# Designing a minibinder against an MmcQ/YjbR family protein

We began with a helical minibinder of 92 residues, modelled against an MmcQ/YjbR family DNA-binding protein from an unclassified Mumia.

Target sequence: MAVIDDVRSLGSELERSYEVYVRGRLKFRVKQIVYVAFSLDERVMGFGFPKEERAGLVASAPNTFHLPSESDMRFSWVHADLAALDPREARELVVDAWRMVVPQKVSRAYDLIHPHGPG

Starting design: MPFYGLAAKLLKKASPETFDNERLVKVYNEFRKNGFSEEESLEGVKYVMIVIKERIYKEWGGPYLPQYKDAIEELKEMSVSEFKEKYEELVQ

Modelled complex:
Amino acid sequence: MAVIDDVRSLGSELERSYEVYVRGRLKFRVKQIVYVAFSLDERVMGFGFPKEERAGLVASAPNTFHLPSESDMRFSWVHADLAALDPREARELVVDAWRMVVPQKVSRAYDLIHPHGPG
Amino acid sequence: MPFYGLAAKLLKKASPETFDNERLVKVYNEFRKNGFSEEESLEGVKYVMIVIKERIYKEWGGPYLPQYKDAIEELKEMSVSEFKEKYEELVQ
């Protein structure tokens, strides 16, 4: 069972990433792109995810993953219930979302430092 | 100076690595100093934002960075009023 504190530090530790609070909600950003965001009650994590893959992700674990609201379907975005993830799964989702907002060289440099993932 | 001429001048020195929110605030002010209305100046900021994100998309890996493409498409469809509300900190 994951909680926001299992992933919170990644928002400032990942290269080029910074944290902001917008109306009380924590968000992780690179170059003004929100790649992770949390609900106000901190139970739901939204994260960047390819549009063409998300239906499969939701189908694979529909109690864990949910499509975004209709107005947000235009964005490359998915929601997860944090309590349905283990902490390592949650951290891997954050890192994978971050990979999609940084140059490939930055993503590959991360792999050299973390050969076994976000621990 | 004409609208697109000023935009081109401001974009000439822009870099994806160094172009940040503080520079976008300066873009708004440059349009206002050159006699453009608030609405025209907001269009100028929006245009510059689109071009910079297009450069990021091109230079940082394109298809592997879909959220930059999503953002460009949103900005292109956005009205001046919607832009002002969403990006209030860049222009006020």

All structures and outcomes here were computed, so a prediction rather than an assay settled each comparison.

The binder's Trp60 and the stretch from Leu65 to Tyr68 covered a largely nonpolar target patch that included Ile33, Met100, Val101, Val102 and Pro103. Along the binder's fourth helix, Asp70 formed a salt bridge with target Lys51 and hydrogen bonds with Ser76, while Glu77 paired with target Arg74. Elsewhere, binder Glu17 paired with target Arg16, and Pro16, Phe19, Asn21 and Lys53 hydrogen-bonded to the target loop carrying Lys31 and Gln32.

A script chose the swaps, all in the binder, and each variant was built on and compared with the best design so far.

## 1. Positions 65, 74, 77 and 87

With L65S+E74L+E77S+Y87F, predicted binding was far weaker. Leu65 had rested against target Met100 and Val101, Glu74 against Phe75, and Glu77 had paired with Arg74, while Tyr87 had no lasting contact. The variant could not be placed reliably on the target. Losing both nonpolar cover and a salt bridge may explain that, but no single swap could be blamed.

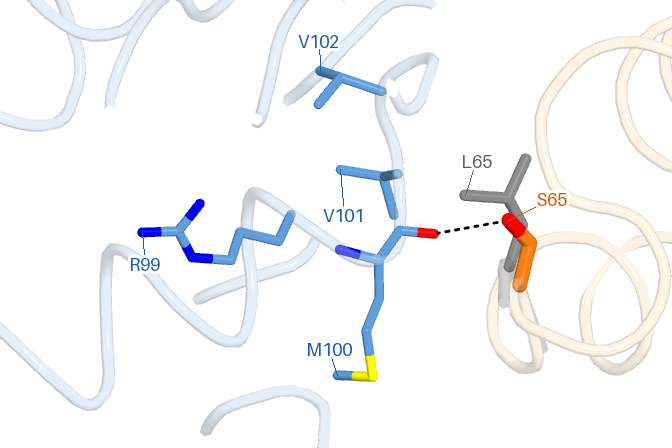
L65S beside target Arg99, Met100, Val101 and Val102, with the old side chain in gray, the new one in orange and target residues in blue. The close-ups each come from a single predicted structure, whose polar contacts are dashed; the text goes by what most predictions agree on, which may be fewer bonds.

## 2. Positions 16, 17, 19 and 64

P16Q+E17W+F19D+Y64N came out far behind in the prediction. The original residues had supplied backbone hydrogen bonds to target Lys31, the salt bridge to Arg16 and, through Tyr64, contact with Gln104. No trustworthy binding arrangement emerged. Three swaps in one short loop might have reshaped it, although their effects were not separated.

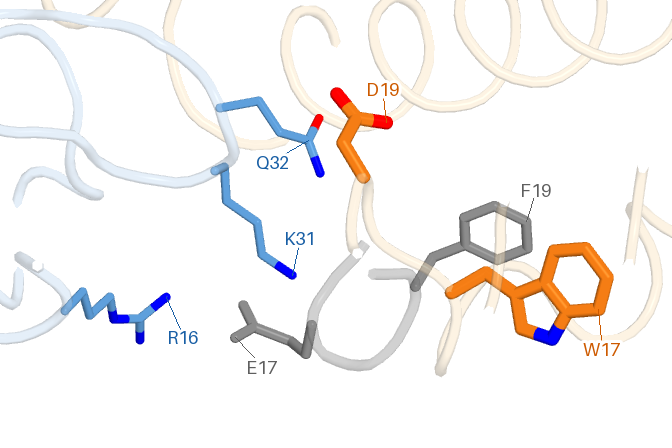
E17W and F19D near target Arg16, Lys31 and Gln32, with the variant laid onto the earlier design's pose.

## 3. Position 64

Y64F was expected to reduce affinity. Tyr64 had lain against target Gln104, whereas phenylalanine only grazed Met100. Contacts also shifted elsewhere, with binder Asn21 gaining a hydrogen bond to target Tyr18. Since the swap removed only a hydroxyl, this loop position may prefer a side chain with a polar tip.

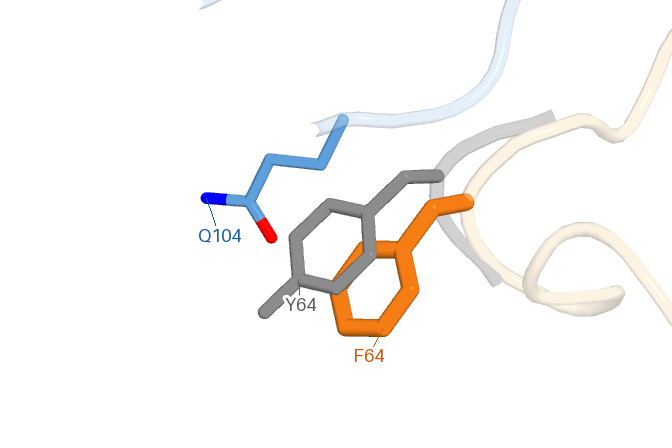
Y64F with target Gln104.

## 4. Position 65

Predicted affinity decreased with L65Q. Where leucine had fitted against target Met100 and Val101, glutamine merely brushed them and Val102. Despite some new contacts, the binder also lost the hydrogen bonds from Lys53 to target Gln32 and from Gln67 to the Val34 backbone. A polar amide was probably a poor cover for this greasy surface.

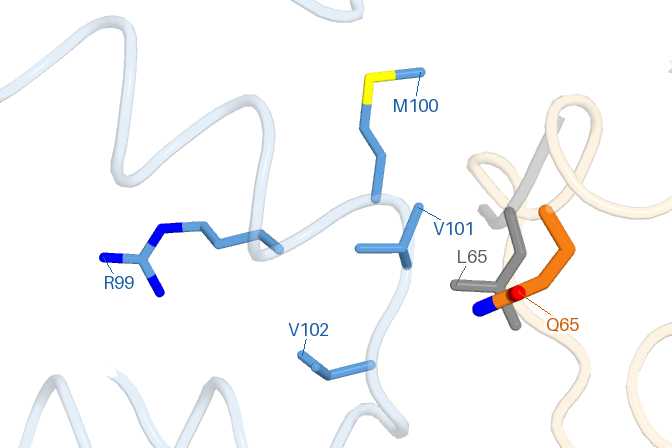
L65Q beside target Arg99, Met100, Val101 and Val102.

## 5. Position 65

L65E was predicted to impair binding severely. With glutamate replacing the leucine that covered target Met100 and Val101, the complex had no dependable pose. Taking a charge out of water is costly, which plausibly made glutamate even less suitable than neutral glutamine. We kept the starting design.

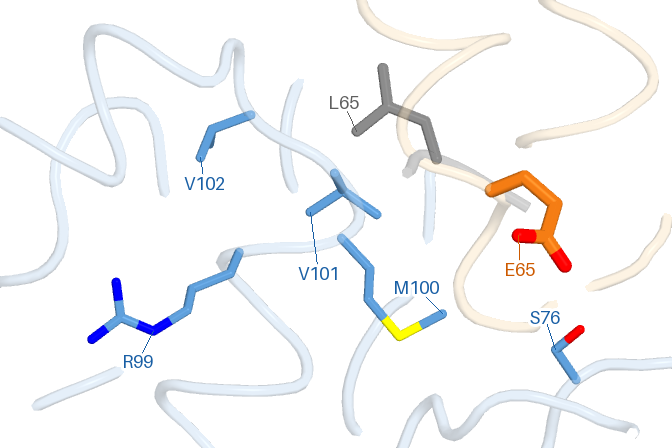
L65E near target Ser76, Arg99, Met100, Val101 and Val102.

## 6. Position 53

K53H came out far ahead in the prediction. Lys53, in the third helix, had hydrogen-bonded to target Gln32, and histidine lay against that residue instead. Binder Met49 and Leu90 also closed around Gln32, while Asn21 traded its packing there for a hydrogen bond to target Tyr18, and Tyr68 left Lys31. The compact ring may have allowed a snugger enclosure of the glutamine. This became the best design so far.

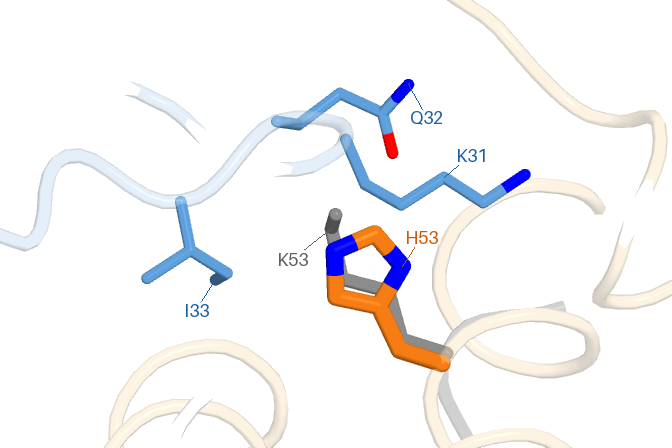
K53H with target Lys31, Gln32 and Ile33.

## 7. Position 64

Y64K was expected to enhance affinity, and we carried it forward. Lysine lay against target Gln104 just as tyrosine had, so the contacts did not explain the gain. The result did fit the idea of a long side chain with a polar tip, a feature that tyrosine and lysine share and phenylalanine lacks.

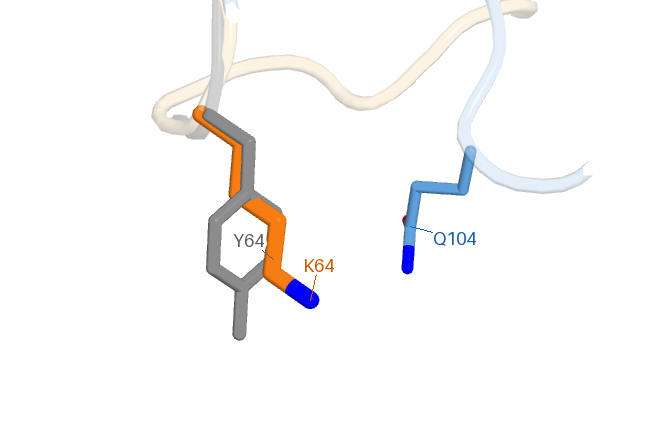
Y64K with target Gln104.

## 8. Positions 22, 26, 54 and 79

With E22D+K26Y+E54K+S79T, predicted affinity increased, and all four swaps joined the best design so far. None of these positions touched the target steadily, before or after. Elsewhere, the binder's Phe19 backbone gained a hydrogen bond to target Gln32 and Trp60 reached Val101, while Tyr68 lost its bond to the Val101 backbone. The benefit was presumably indirect and could not be assigned to one swap.

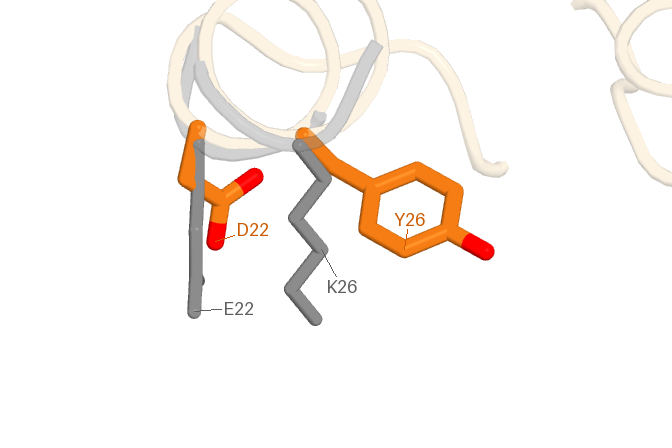
E22D and K26Y, with no target residue close enough to be drawn.

## 9. Positions 17, 19, 65 and 89

E17A+F19H+L65F+E89T was expected to reduce affinity sharply. Ala17 lost glutamate's links to target Arg16 and Lys31, and His19 gave up the backbone bond to Gln32. Phe65 kept Met100 but not Val101. In the fifth helix, Glu89 had by then been touching target Val22, bonding through its backbone to Arg29 and pairing with Lys27; threonine kept all but the salt bridge. Any of these losses could have contributed.

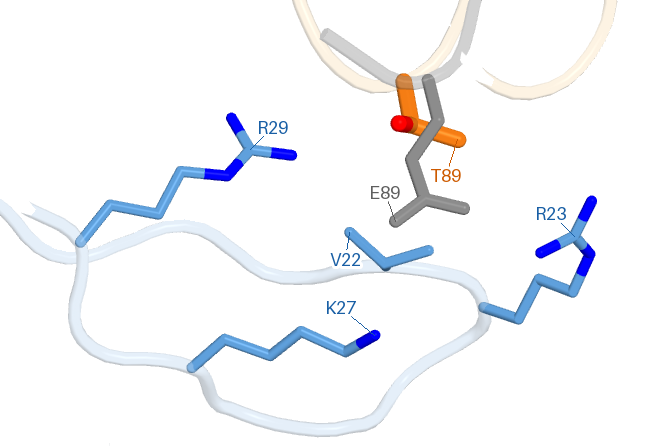
E89T near target Val22, Arg23, Lys27 and Arg29.

## 10. Position 17

Predicted binding was weaker with E17K. The backbone hydrogen bond to target Lys31 survived, but the salt bridge with Arg16 disappeared, as did binder Glu89's backbone bond to target Arg29. Reversing the charge put lysine near two positive target residues, a likely penalty that new contacts from binder Leu24 and Ile56 did not offset.

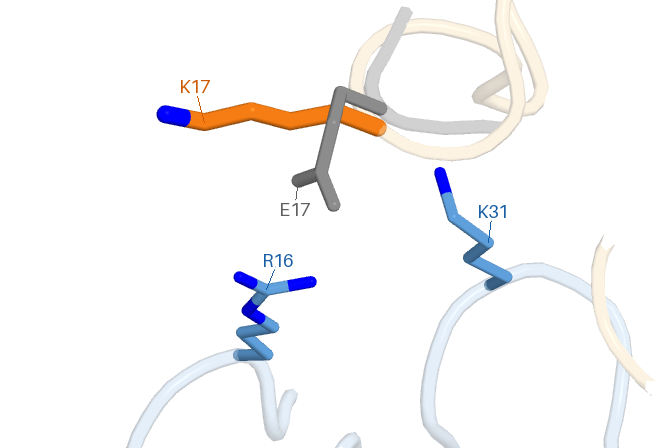
E17K with target Arg16 and Lys31.

## 11. Positions 17, 19, 65 and 74

E17D+F19Y+L65N+E74L came out behind in the prediction. Much was preserved: Asp17 still paired with target Arg16, Tyr19 made backbone bonds to Lys31 and Gln32, and Leu74 rested against Phe75. Asn65 touched Met100 and bonded to its backbone but lost Val101, and binder Lys64 left target Gln104. A polar residue at 65 was a reasonable suspect, though this variant did not isolate it.

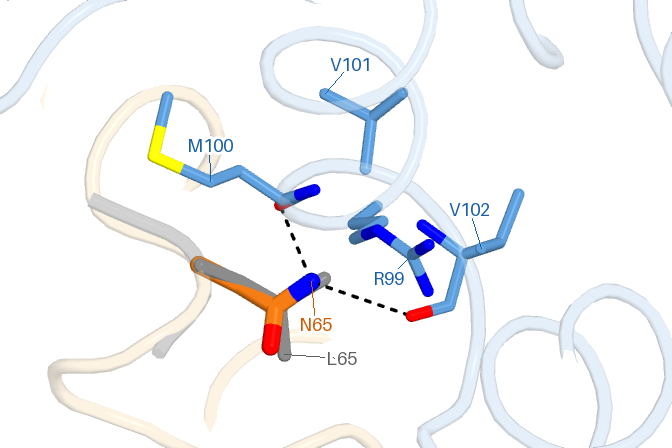
L65N beside target Arg99, Met100, Val101 and Val102.

## 12. Position 24

L24Q was predicted to impair binding greatly. Leu24, in the second helix, had only skimmed target Gln32, and glutamine pressed more closely against it. However, binder His53 and Phe19 lost their contacts with Gln32, and Trp60 lost Val101. The leucine may have supported the arrangement around Gln32, so closer contact at one position came at the expense of others.

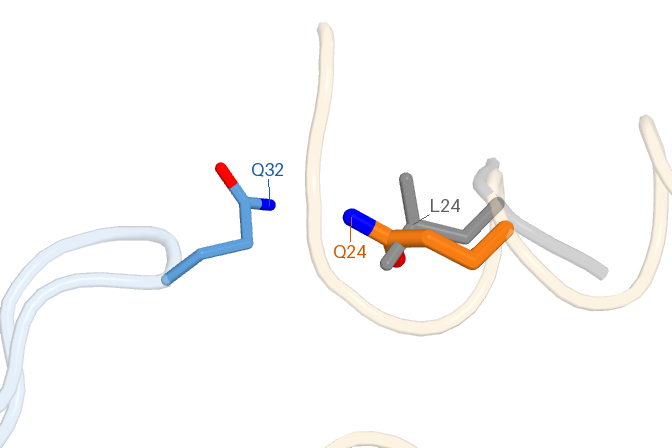
L24Q with target Gln32.

## 13. Positions 16, 49, 67 and 70

Predicted affinity decreased steeply with P16R+M49G+Q67S+D70K, and the variant found no convincing position on the target. Pro16 had bonded to target Lys31, Met49 had flanked Gln32, and Gln67 had contacted Ile33, Val34 and Val101. Asp70 had engaged Lys51, Phe75 and Ser76. Reversing its charge beside target Lys51 and placing glycine in a helix were both plausible causes, neither tested alone.

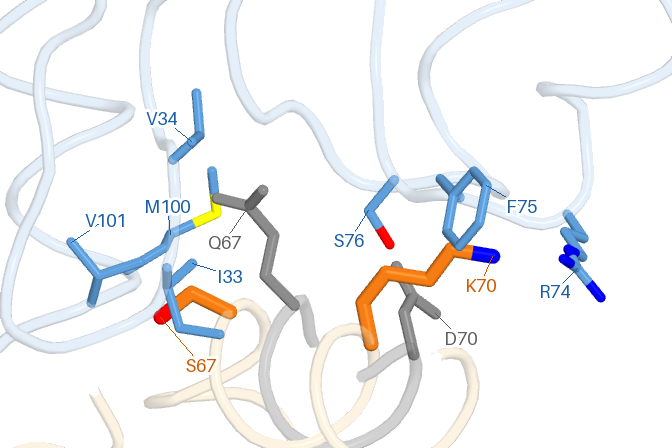
Q67S and D70K near target Ile33, Val34, Arg74, Phe75, Ser76, Met100 and Val101, with the variant laid onto the earlier design's pose.

## 14. Position 71

A71S left predicted affinity essentially unchanged. Alanine and serine both made only glancing contact with target Ile33. Binder His53 switched from lying against target Gln32 to hydrogen-bonding with it, and Met49 lost touch there. The position apparently tolerated either small residue, and we kept alanine.

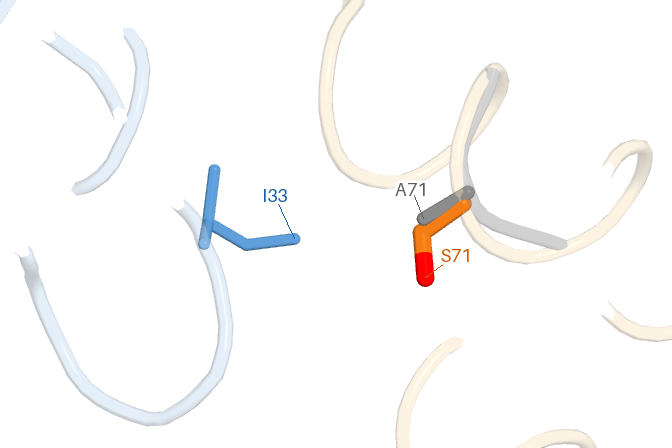
A71S with target Ile33.

## 15. Position 67

Q67L came out about level in the prediction. Gln67 had touched target Ile33 and Val101 and hydrogen-bonded to the Val34 backbone. Leucine gave up that bond but extended its contacts to Tyr35, Gly48 and Ser76. The broader packing may simply have balanced what was lost, so glutamine stayed.

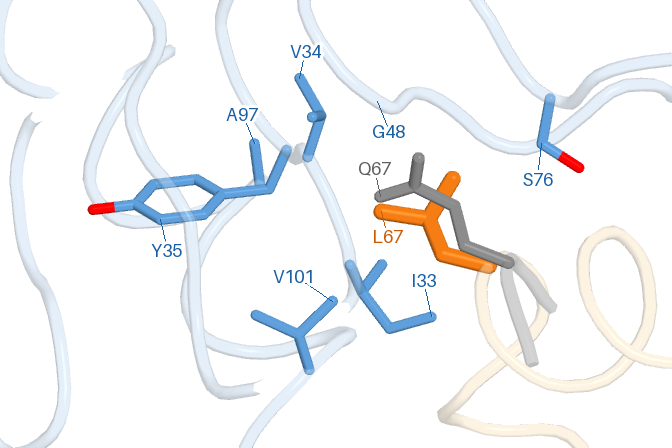
Q67L among target Ile33, Val34, Tyr35, Gly48, Ser76, Ala97 and Val101.

## 16. Position 67

With Q67Y, predicted binding was much weaker. Tyrosine touched target Ile33, Gly48, Ser76, Met100 and Val101, and replaced the Val34 hydrogen bond with bonds to the backbones of Gly48 and Phe49. Meanwhile, binder Trp60 lost target Val101. The ring may have been too bulky to sit here without disturbing its neighbours, since the added contacts brought no predicted benefit.

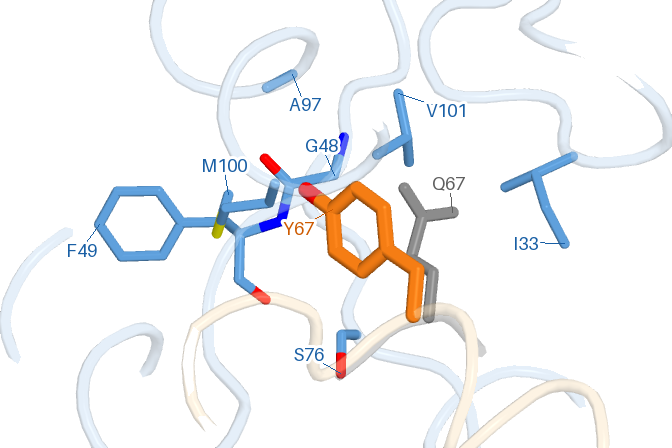
Q67Y among target Ile33, Gly48, Phe49, Ser76, Ala97, Met100 and Val101.

## 17. Position 60

W60V was expected to reduce affinity by a large margin. Tryptophan had spanned target Lys31, Val101, Val102 and Pro103, and valine reached none of them consistently. Binder Lys64 also lost target Gln104, Pro66 lost Ser76, and Gln67 lost its bond to Val34. The broad ring therefore seemed to steady the surrounding interface as well as covering its own patch.

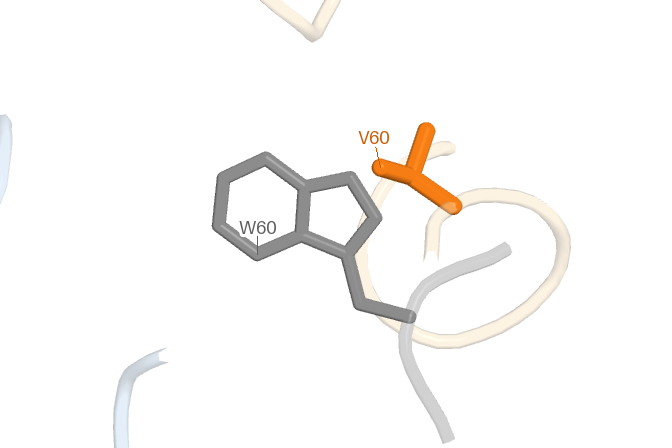
W60V, with the old binder laid onto the new pose and no target residue close enough to be drawn.

## 18. Position 67

Q67P made little difference to predicted binding and was not kept. Proline sat against target Met100 and Val101, giving up Ile33 and the Val34 bond, while binder Tyr68 regained its bond to the Val101 backbone. Proline is often tolerated in a helix's first turn, which may explain the result. As with leucine, the Val34 bond appeared dispensable.

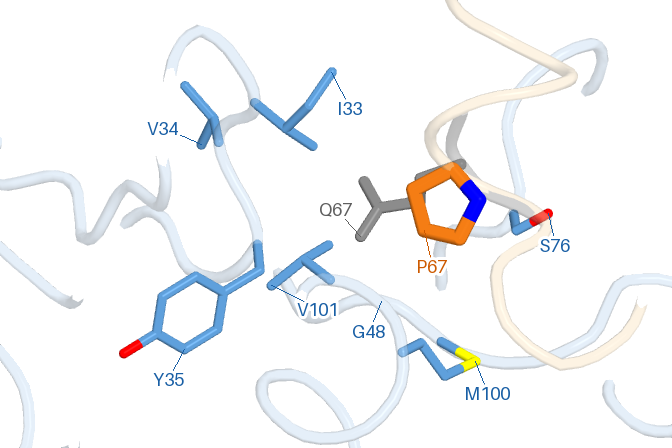
Q67P near target Ile33, Val34, Tyr35, Gly48, Ser76, Met100 and Val101.

## The final design and what the target wants

The best design overall came from variant 8 and carried E22D+K26Y+K53H+E54K+Y64K+S79T. Its predicted binding was far stronger than that of the start, and its interface was modelled with confidence.

Final design: MPFYGLAAKLLKKASPETFDNDRLVYVYNEFRKNGFSEEESLEGVKYVMIVIHKRIYKEWGGPKLPQYKDAIEELKEMTVSEFKEKYEELVQ

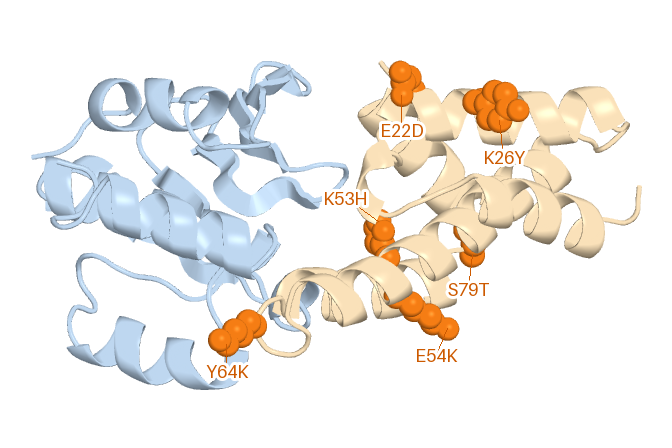
The whole final complex, with the target in pale blue, the binder in pale orange and side chains that differ from the start as orange spheres.

The predictions favored nonpolar cover for the target surface from Met100 to Pro103, with a broad tryptophan at binder position 60 and leucine at 65. Beside these, position 64 did best with a long, polar-tipped lysine against target Gln104. Position 67 accepted glutamine, leucine or proline, and 71 accepted alanine or serine.

Around target Gln32, they favored histidine at binder position 53, accompanied by Met49 and Leu90, with leucine retained at 24. An acidic residue at 17 suited target Arg16. Binder Asp70, Glu77 and Glu89 likewise paired with target Lys51, Arg74 and Lys27, although they were changed only in combinations, so their individual worth remained uncertain.

The predictions argued against a small side chain at 60, a polar or charged one at 65, phenylalanine at 64, bulky tyrosine at 67, glutamine at 24 and a positive charge at 17. Extra contacts at one position were not enough: the favored designs kept both the nonpolar patch covered and target Gln32 enclosed.